Q: The target is a prophage protein, possibly a single domain of it, with this sequence: MEKVNIKVATVSVLSGISEIKKVATDYPSTWNDFPTAIYRTVNTPHFVDGSGEELQTKWSITIELYSKSSLTTIVNNIIEQFGDIGFTGTQRDANTADLKRVIIELSAIVDNKTKYVYSK

The starting antibody Fv, numbered sequentially along each chain, is: VH: QVQLVQSGPEVKKPGASVKVSCKASGYTSTRFFLSWVRQAPGQGLEWLGWISFDDGSTNYAQKFQGRVTMTTDTSTSTASMELRSLRSDDTAVYYCARDFLFRPRRGGRLESYWDVPWGQGTLVTVSS VL: DIQMTQSPVSLSASVGDRVTITCRASQSIVSLYNWYQQKPGRAPKLLIYYTSNLQTGGPSRFSGRGSETEFSLTISSLQPEDFATYYCQQLYNKPYTFGQGTKLEIK

Computed backbone of the complex, before any changes:
């Protein structure tokens, strides 16, 4: 059974937000594009049946947003869109010395057969 | 099952504008994006931008910013791309294509959007 | 803009050959790219999405793999219908640029 690839959904949401200039999985060596979104996804088995098939997968998404100006509108858009597909979690301001930074952490359980998404 | 059918070829003079249309059918949701891509004769592919079929939001490549306008009309299931201030180097085949990007559906199952068809292309010739 | 450089620009091969086409990005793009096949007079057709995922119904002889800046498309046993031009496209940063193409011709 193929697992649902949440990485594709994540990049679709982030890249579809026109205000975000750059979407990446690694920190840039030079910070030239703002706003920048850095994302990571992690998955772990949530339910595996007696034959070893992973029927449900827990996905966690971490998004770090960096900008010289306010990120409030972008953060609200991200949380709304991920909430629409069943991912919920937290956000926090985590500014650096030179940049505004918001960290968003989201999670859900994905059923690989039905494609439904369950939040806690 | 999405099908994209484009308008016919155009011949234009430098300085004019052209509008290429793309009629979409076979979709069950408006939660997709359409990209516009062009190919000059003997050249590779060049991305112009995308438009969200859902809410009409756009993103244009910087090279075309100020010269391109993309619109949708959901009542006729048609997307359009207008390129203004034409130059001879705008001569190309212009394609619409369903983009890989999608807008997640509220409360629904997570869907796969790997069927990303291209329109047949529209030749735009710019010559004096 | 991220430049995508394909190599080779053209390639001659025989039916049954194993063929590899390479695409290199001017900066790290981390697995966010597609491969397209285009036959003369036709629109491009998606072949591989997000590095290594074969489009539904695509021939299993096509495979993709890649790293931070280098990606390849491999055809394990070339068939007559595989003679076409192949393009890579990065999806990492706008504009979503394509490679210049690799023309695959019969020997």
């Amino acid at each position: 059974m193929e697992k649902v690839n949440i990485k594709v959904a994540t990049v679709s949401v982030l890249s579809g937000i026109s205000e975000i200039k750059k979407v990446a999985t690694d920190y840039p060596s030079t910070w030239n594009d703002f706003p920048t979104a850095i994302y990571r996804t992690v998955n772990t088995p949530h339910f595996v049946d007696g034959s070893g098939e992973e029927l449900q997968t827990k996905w966690s998404i971490t998004i770090e947003l960096y900008s010289k100006s306010s990120l409030t509108t972008i953060v609200n858009n991200i949380i709304e869109q991920f909430g629409d597909i069943g991912f919920t979690g937290t956000q926090r301001d985590a500014n650096t010395a030179d940049l505004k930074r918001v960290i968003i952490e989201l999670s859900a359980i994905v059923d690989n057969k039905t494609k439904y998404v369950y939040s806690k | 099952q999405v099908q994209l059918v484009q308008s016919g070829p155009e011949v234009k003079k430098p300085g004019a504008s052209v509008k290429v249309s793309c009629k979409a059918s076979g979709y069950t949701s408006t939660r997709f994006f359409l990209s516009w891509v062009r190919q000059a004769p003997g050249q590779g592919l060049e991305w112009l931008g995308w438009i969200s079929f859902d809410d009409g939001s756009t993103n244009y490549a910087q090279k075309f910013q100020g010269r391109v306008t993309m619109t949708t009309d959901t009542s006729t299931s048609t997307a359009s791309m207008e390129l203004r201030s034409l130059r001879s180097d705008d001569t190309a085949v212009y394609y619409c294509a369903r983009d890989f990007l999608f807008r997640p559906r509220r409360g629904g199952r997570l869907e796969s959007y790997w069927d990303v068809p291209w329109g047949q292309g529209t030749l735009v010739t710019v010559s004096s | 803009d991220i430049q995508m450089t394909q190599s080779p620009v053209s390639l001659s091969a025989s039916v049954g050959d194993r063929v590899t086409i390479t695409c290199r990005a001017s900066q790290s793009i981390v697995s966010l790219y597609n491969w397209y096949q285009q036959k003369p007079g036709r629109a491009p057709k998606l072949l591989i999405y997000y590095t290594s995922n074969l489009q539904t119904g695509g021939p299993s002889r096509f495979s993709g793999r890649g790293s931070e800046t280098e990606f390849s498309l491999t055809i394990s046993s070339l068939q007559p219908e595989d003679f076409a031009t192949y393009y890579c496209q990065q999806l990492y940063n706008k504009p979503y640029t394509f490679g210049q193409g690799t023309k695959l011709e019969i020997k």

A: All the structures and outcomes here are predictions from a model, and none has been checked by experiment.

Q: What happens with heavy Arg109→Tyr and heavy Trp114→Ile?

A: The variant scores far below the starting design. Both positions are in CDR-H3, where Arg109 lies against target Lys115 and Tyr116, and Trp114 covers target Val8. The variant cannot be placed reliably, so its contacts are unknown. Losing a long, flexible side chain or a broad ring could be responsible.

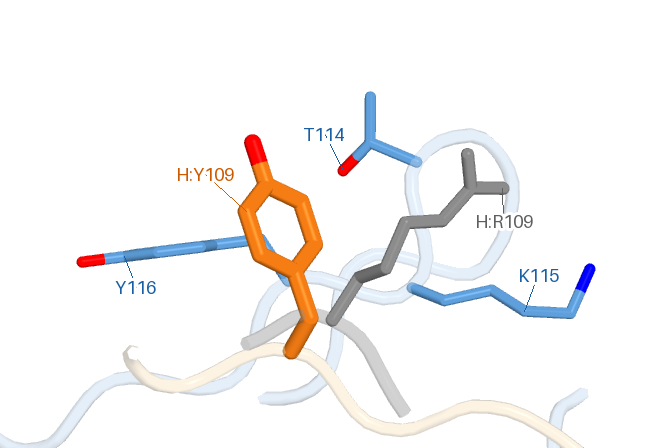
Heavy Arg109→Tyr near target Thr114, Lys115 and Tyr116, with the old side chain gray, the new one orange and target residues blue. Throughout, dashed lines are the polar contacts of just the one model drawn; only those that persist from model to model count as bonds in the text.

Q: What about heavy Phe33→Tyr with light Leu32→Pro?

A: This pair is predicted to bind worse than the start. Heavy Phe33, in CDR-H1, rests on target Gly16, while light Leu32, in CDR-L1, only grazes target Val11 and Tyr39. No dependable pose emerges. The added hydroxyl may fit poorly, or proline may distort its loop.

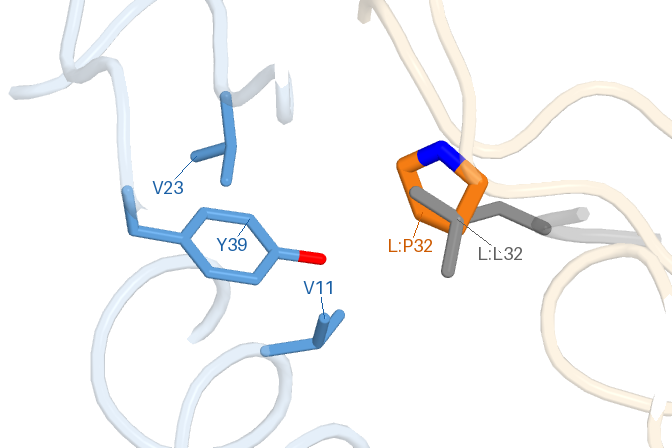
Light Leu32→Pro beside target Val11, Val23 and Tyr39.

Q: And heavy Asn59→Val with heavy Phe102→Gln?

A: The modelled interface deteriorates. Asn59, in CDR-H2, has no consistent partner, but Phe102, in CDR-H3, sits on target Ala9 and Ser12. Small helical residues leave room for a flat ring, which a polar amide may replace poorly. That remains an inference, since two residues change and the new pose is uncertain.

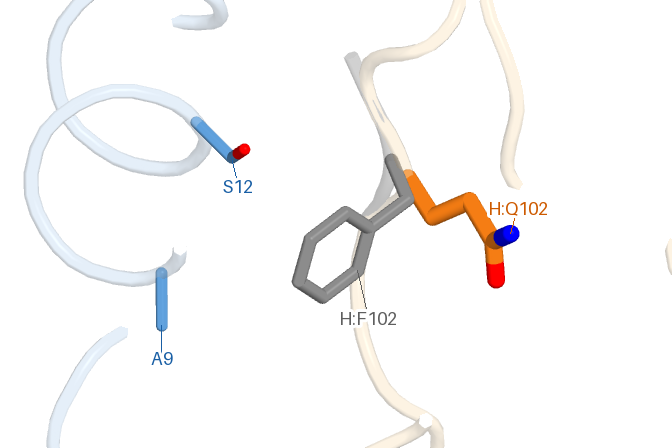
Heavy Phe102→Gln with target Ala9 and Ser12.

Q: How do heavy Pro104→Ser, heavy Arg106→Lys and light Tyr92→Trp fare together?

A: They score far below the start. Originally, heavy Pro104 touches target Val13 and Ile85, heavy Arg106 forms a salt bridge with target Asp84, and light Tyr92, in CDR-L3, leans on target Lys22 and Ala24. Serine offers less nonpolar surface, lysine fewer hydrogen-bonding options and tryptophan more bulk. Without a trustworthy pose, these possibilities cannot be separated.

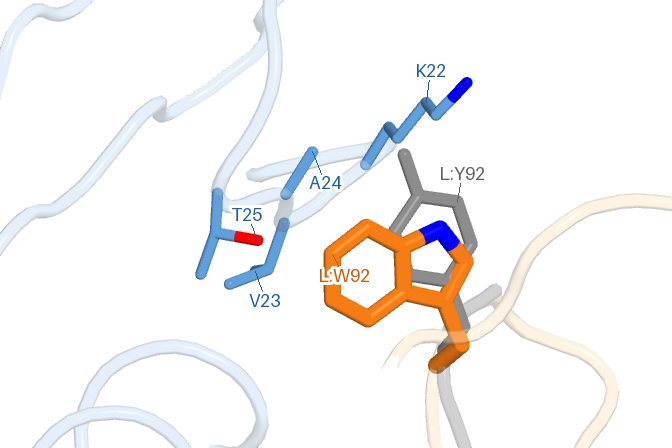
Light Tyr92→Trp alongside target Lys22, Val23, Ala24 and Thr25.

Q: What comes of heavy Phe33→His and light Lys94→Gln?

A: Predicted binding is worse, so the starting design remains the current lead. Histidine puts a smaller, polar ring where heavy Phe33 meets target Gly16. Glutamine removes the charge of light Lys94, which hydrogen-bonds to the backbone of target Ser15. Either could matter, but the variant's placement is unresolved.

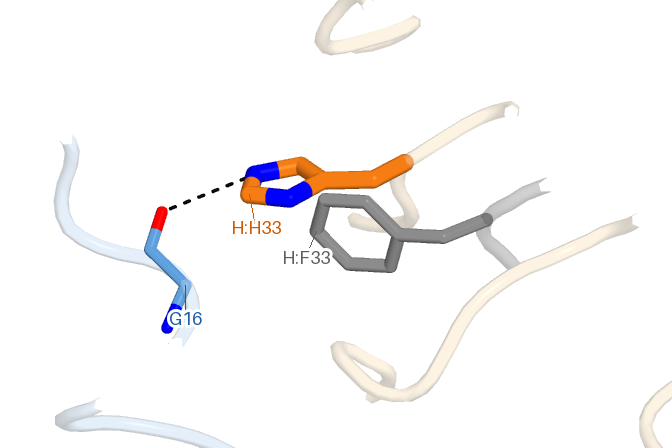
Heavy Phe33→His next to target Gly16.

Q: What do heavy Glu111→Asp and light Val30→Asp do?

A: The modelled interface improves, and this variant becomes the current lead. Heavy Glu111 has no lasting contact, whereas the shorter Asp111 settles against target Lys115. Light Val30 merely brushes target Thr25 and Asp26; Asp30 sits against Thr25 and hydrogen-bonds to both its side chain and backbone. These gains apparently outweigh the like charge of nearby target Asp26. Heavy Arg106 loses its packing on target Asp84 but keeps the salt bridge.

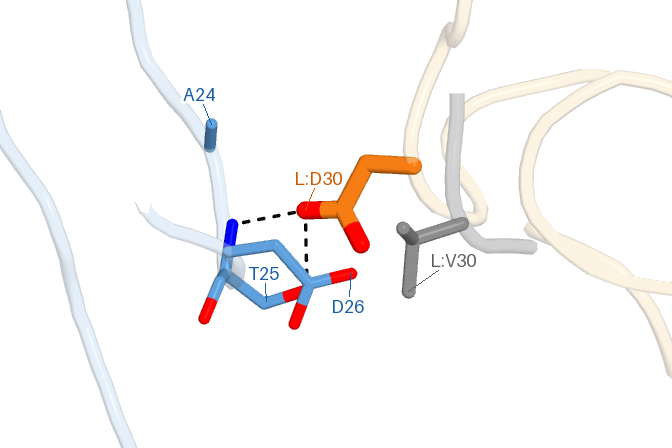
Light Val30→Asp near target Ala24, Thr25 and Asp26.

Q: How does that lead respond to heavy Arg103→Asn and heavy Arg106→Tyr?

A: The variant is predicted to bind much worse. Arg103 only skims target Gly16 and Gln81, but Arg106 supplies the salt bridge to target Asp84, which tyrosine cannot form. The missing charge pair is a plausible cause, though two positive charges go at once and no convincing pose results.

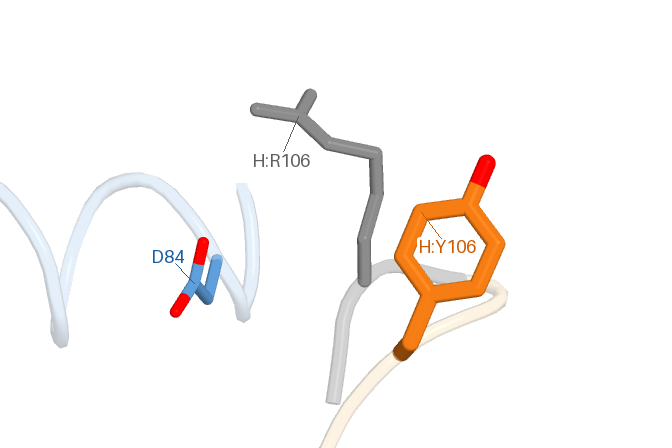
Heavy Arg106→Tyr with target Asp84.

Q: What about heavy Phe102→Val plus heavy Pro104→Arg?

A: The result scores far below the current lead. Phe102 spans target Ala9, Ser12 and Val13, and Pro104 meets target Val13, Gln81 and Ile85. The new contacts are uncertain, but valine probably covers less of the helix, while arginine brings charge to a largely nonpolar patch.

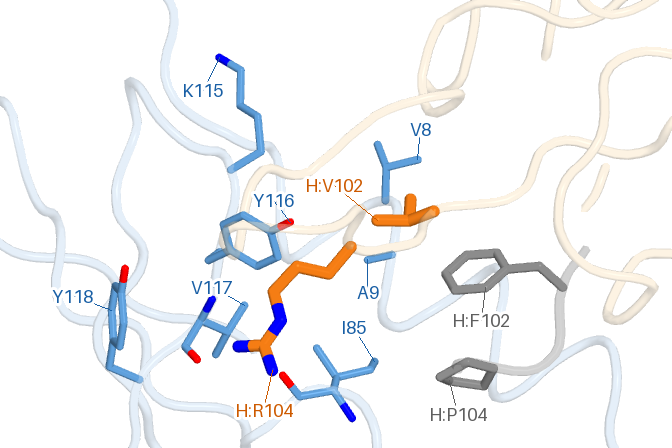
Heavy Pro104→Arg and Phe102→Val, overlaid on the earlier design's pose, with target Val8, Ala9, Ile85 and Lys115 to Tyr118.

Q: And heavy Gly108→Arg with light Pro95→Lys?

A: The modelled interface improves greatly, giving a new lead. Heavy Gly108 has no regular partner, but Arg108 lies against target Ile85 and Gly86 and makes a backbone-to-backbone hydrogen bond with target Val117. Light position 95 has no stable contact before or after. Its neighbour, light Lys94, now rests on target Ser15 and hydrogen-bonds to the backbones of target Ile17 and Ile20. Removing proline may let CDR-L3 adjust, though neither replacement is tried alone.

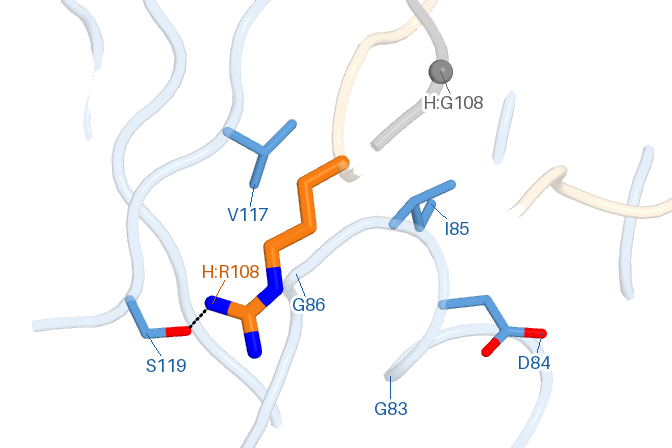
Heavy Gly108→Arg, with the old binder overlaid on the new pose, near target Gly83 to Gly86, Val117 and Ser119.

Q: What follows from light Leu32→Asp and light Thr51→Ala?

A: This variant scores above the current lead and takes its place. Leu32 by now presses on target Val11, whereas Asp32 only grazes Val11 and target Tyr39. Position 51, in CDR-L2, has no consistent contact with either side chain. The contacts do not explain the gain.

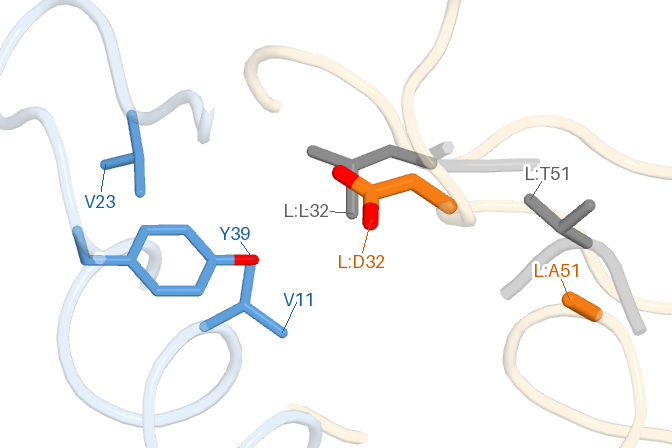
Light Leu32→Asp and Thr51→Ala with target Val11, Val23 and Tyr39.

Q: How about light Asp32→Glu, Tyr50→Val and Lys94→Asn?

A: Predicted binding is far worse. Asp32 has little contact, but Tyr50 covers target Val8 and Val11, and Lys94 reaches the backbones of target Ile17 and Ile20. Valine may be too small for the helix face, and asparagine too short for those carbonyls. The variant has no reliable pose to confirm either idea.

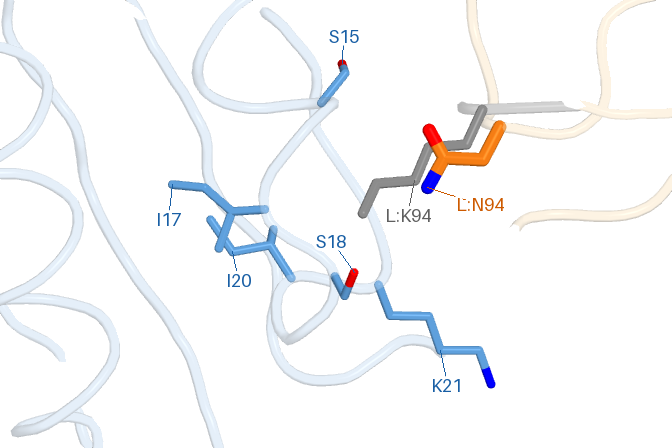
Light Lys94→Asn, overlaid on the earlier design's pose, with target Ser15, Ile17, Ser18, Ile20 and Lys21.

Q: What happens with heavy Arg106→Lys, heavy Leu110→Phe and light Asn93→Asp?

A: The modelled interface deteriorates sharply. Heavy Lys106 touches target Asp84 without the salt bridge, and light Asp93 loses asparagine's contact with target Lys22. Heavy Phe110 keeps leucine's contacts with target Val4 and Ile85 and its backbone bond to Lys115, but trades target Val117 for Ile6 and Ala9.

Elsewhere, heavy Arg108 regains contacts with target Gly86 and Val117 that are missing in the lead, while heavy Asp111 and light Asp30 lose their packing on target Lys115 and Thr25. The larger ring may shift CDR-H3, and the lost salt bridge probably adds to the cost.

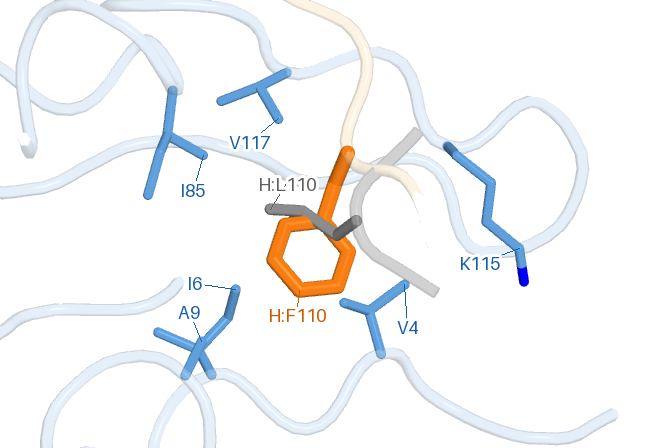
Heavy Leu110→Phe among target Val4, Ile6, Ala9, Ile85, Lys115 and Val117.

Q: What about heavy Pro104→Leu, light Tyr49→His and light Tyr92→Phe?

A: The trio is predicted to bind better and becomes the current lead. Heavy Leu104 keeps proline's contacts with target Val13, Gln81 and Ile85, reaches target Phe82, and hydrogen-bonds to Gln81 through its backbone. Leucine offers more nonpolar surface and a backbone NH that proline lacks, which may both help. Light Phe92 touches target Lys22 and Ala24, where tyrosine had retained only Ala24. In the light framework, His49 makes less contact with target Val8 than tyrosine does.

Heavy Arg106 also gains a backbone hydrogen bond to target Asp84, and heavy Leu110 exchanges target Ile85 and Val117 for Lys115 and Tyr116. No single replacement can take the credit.

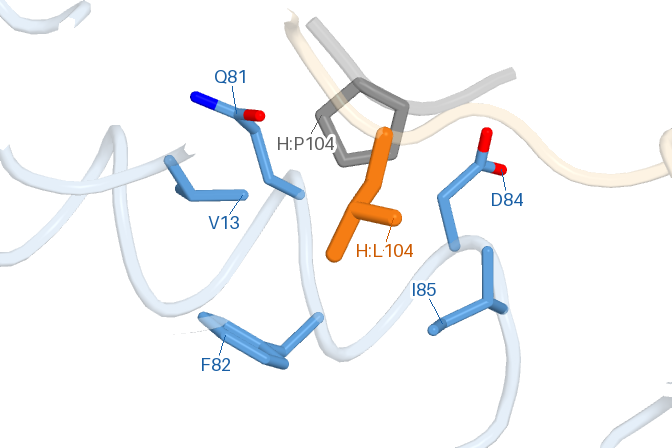
Heavy Pro104→Leu with target Val13, Gln81, Phe82, Asp84 and Ile85.

Q: And heavy Leu101→Asp with light Asp32→Ile?

A: That variant scores far below the lead. Heavy Leu101 lies across target Ser12, Ser15 and Gly16, but Asp101 holds no contact, and the pose shifts. Heavy Phe100 loses its backbone hydrogen bond to target Ser12, and heavy Phe102 and Leu104 leave target Val13. There are gains: light Ile32 meets target Val11, heavy Phe102 reaches target Val8, and heavy Arg108 hydrogen-bonds to target Val117 and Ser119. They apparently cannot compensate, perhaps because a carboxylate is costly to bury against this uncharged helix face.

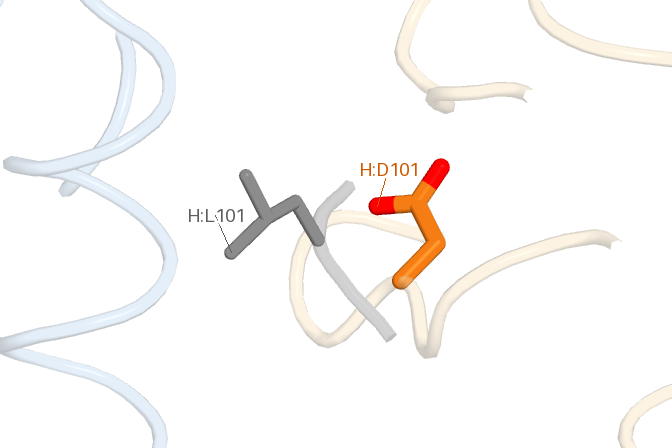
Heavy Leu101→Asp, with the old binder overlaid on the new pose and no target residue near enough to draw.

Q: How do heavy Leu104→Val and heavy Arg109→Lys compare with the lead?

A: They are predicted to bind far worse, and no clear pose is found. Valine may fall short of the patch that Leu104 fills around target Val13, Phe82 and Ile85. Lysine keeps the charge of Arg109 but lacks its flat guanidinium group, which may matter against target Lys115 and Tyr116.

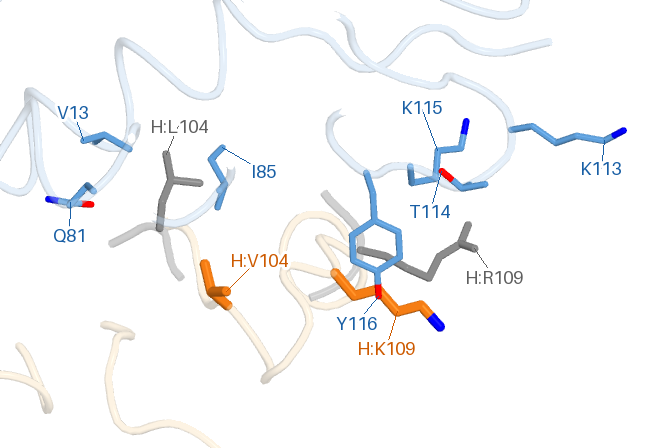
Heavy Leu104→Val and Arg109→Lys, overlaid on the earlier design's pose, with target Val13, Gln81, Ile85 and Lys113 to Tyr116.

Q: What about heavy Leu101→Thr and heavy Trp114→Tyr?

A: The modelled interface deteriorates greatly. Leu101 covers target Ser12, Ser15 and Gly16, while Trp114 covers target Val8 and Ala9. Both replacements are smaller and add a hydroxyl, so they may cover the helix less well, although the variant's position is too uncertain to tell.

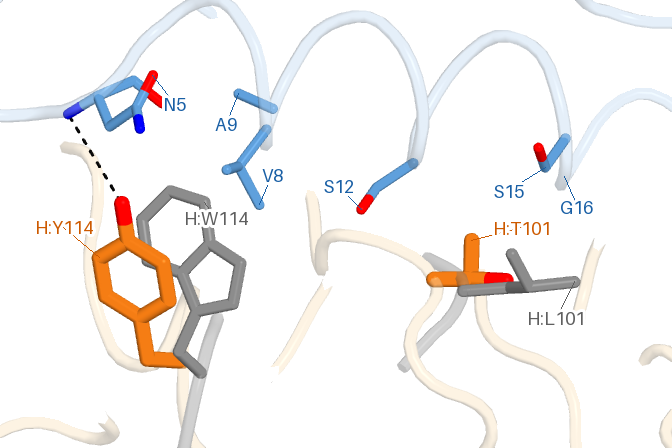
Heavy Trp114→Tyr and Leu101→Thr near target Asn5, Val8, Ala9, Ser12, Ser15 and Gly16.

Q: Which design comes out best overall?

A: The lead that gains heavy Leu104 scores far above the start, with a confidently predicted interface. It carries heavy Pro104→Leu, Gly108→Arg and Glu111→Asp, and light Val30→Asp, Leu32→Asp, Tyr49→His, Thr51→Ala, Tyr92→Phe and Pro95→Lys.

Its sequence is: VH: QVQLVQSGPEVKKPGASVKVSCKASGYTSTRFFLSWVRQAPGQGLEWLGWISFDDGSTNYAQKFQGRVTMTTDTSTSTASMELRSLRSDDTAVYYCARDFLFRLRRGRRLDSYWDVPWGQGTLVTVSS VL: DIQMTQSPVSLSASVGDRVTITCRASQSIDSDYNWYQQKPGRAPKLLIHYASNLQTGGPSRFSGRGSETEFSLTISSLQPEDFATYYCQQLFNKKYTFGQGTKLEIK

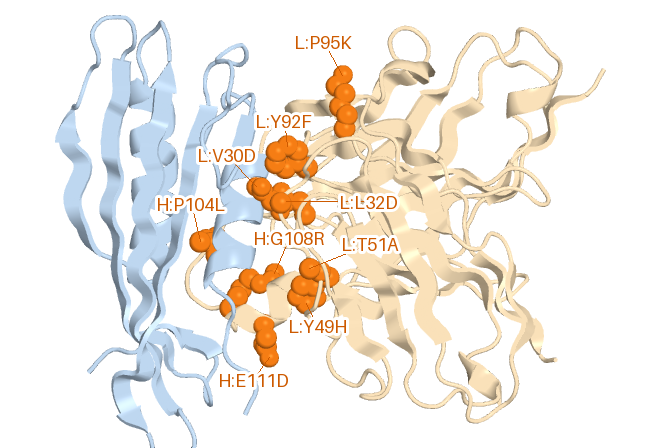
The whole final complex, with the target pale blue, the binder pale orange and side chains that differ from the start as orange spheres.

Q: What does this target want from a binder?

A: The predictions favor large nonpolar or aromatic side chains along the target helix from Val8 to Gly16: heavy Phe33, Leu101, Phe102 and Trp114, and light Tyr50. Heavy Leu104 suits the adjoining patch at target Phe82 and Ile85, heavy Arg109 and Leu110 lie along target Lys115 and Tyr116, and light Phe92 covers target Lys22 and Ala24.

Around these, the favored polar partners are heavy Arg106 for target Asp84, heavy Asp111 for target Lys115, light Asp30 for target Thr25, and light Lys94 for the backbone at target Ile17 and Ile20. Heavy Arg108 arrives with a large gain but has no steady contact in the final model.

The predictions argue against smaller or more polar residues over the helix, against lysine for arginine at heavy 106 or 109, and against shortening light Lys94. Because every variant combines replacements, each single-position preference remains an inference.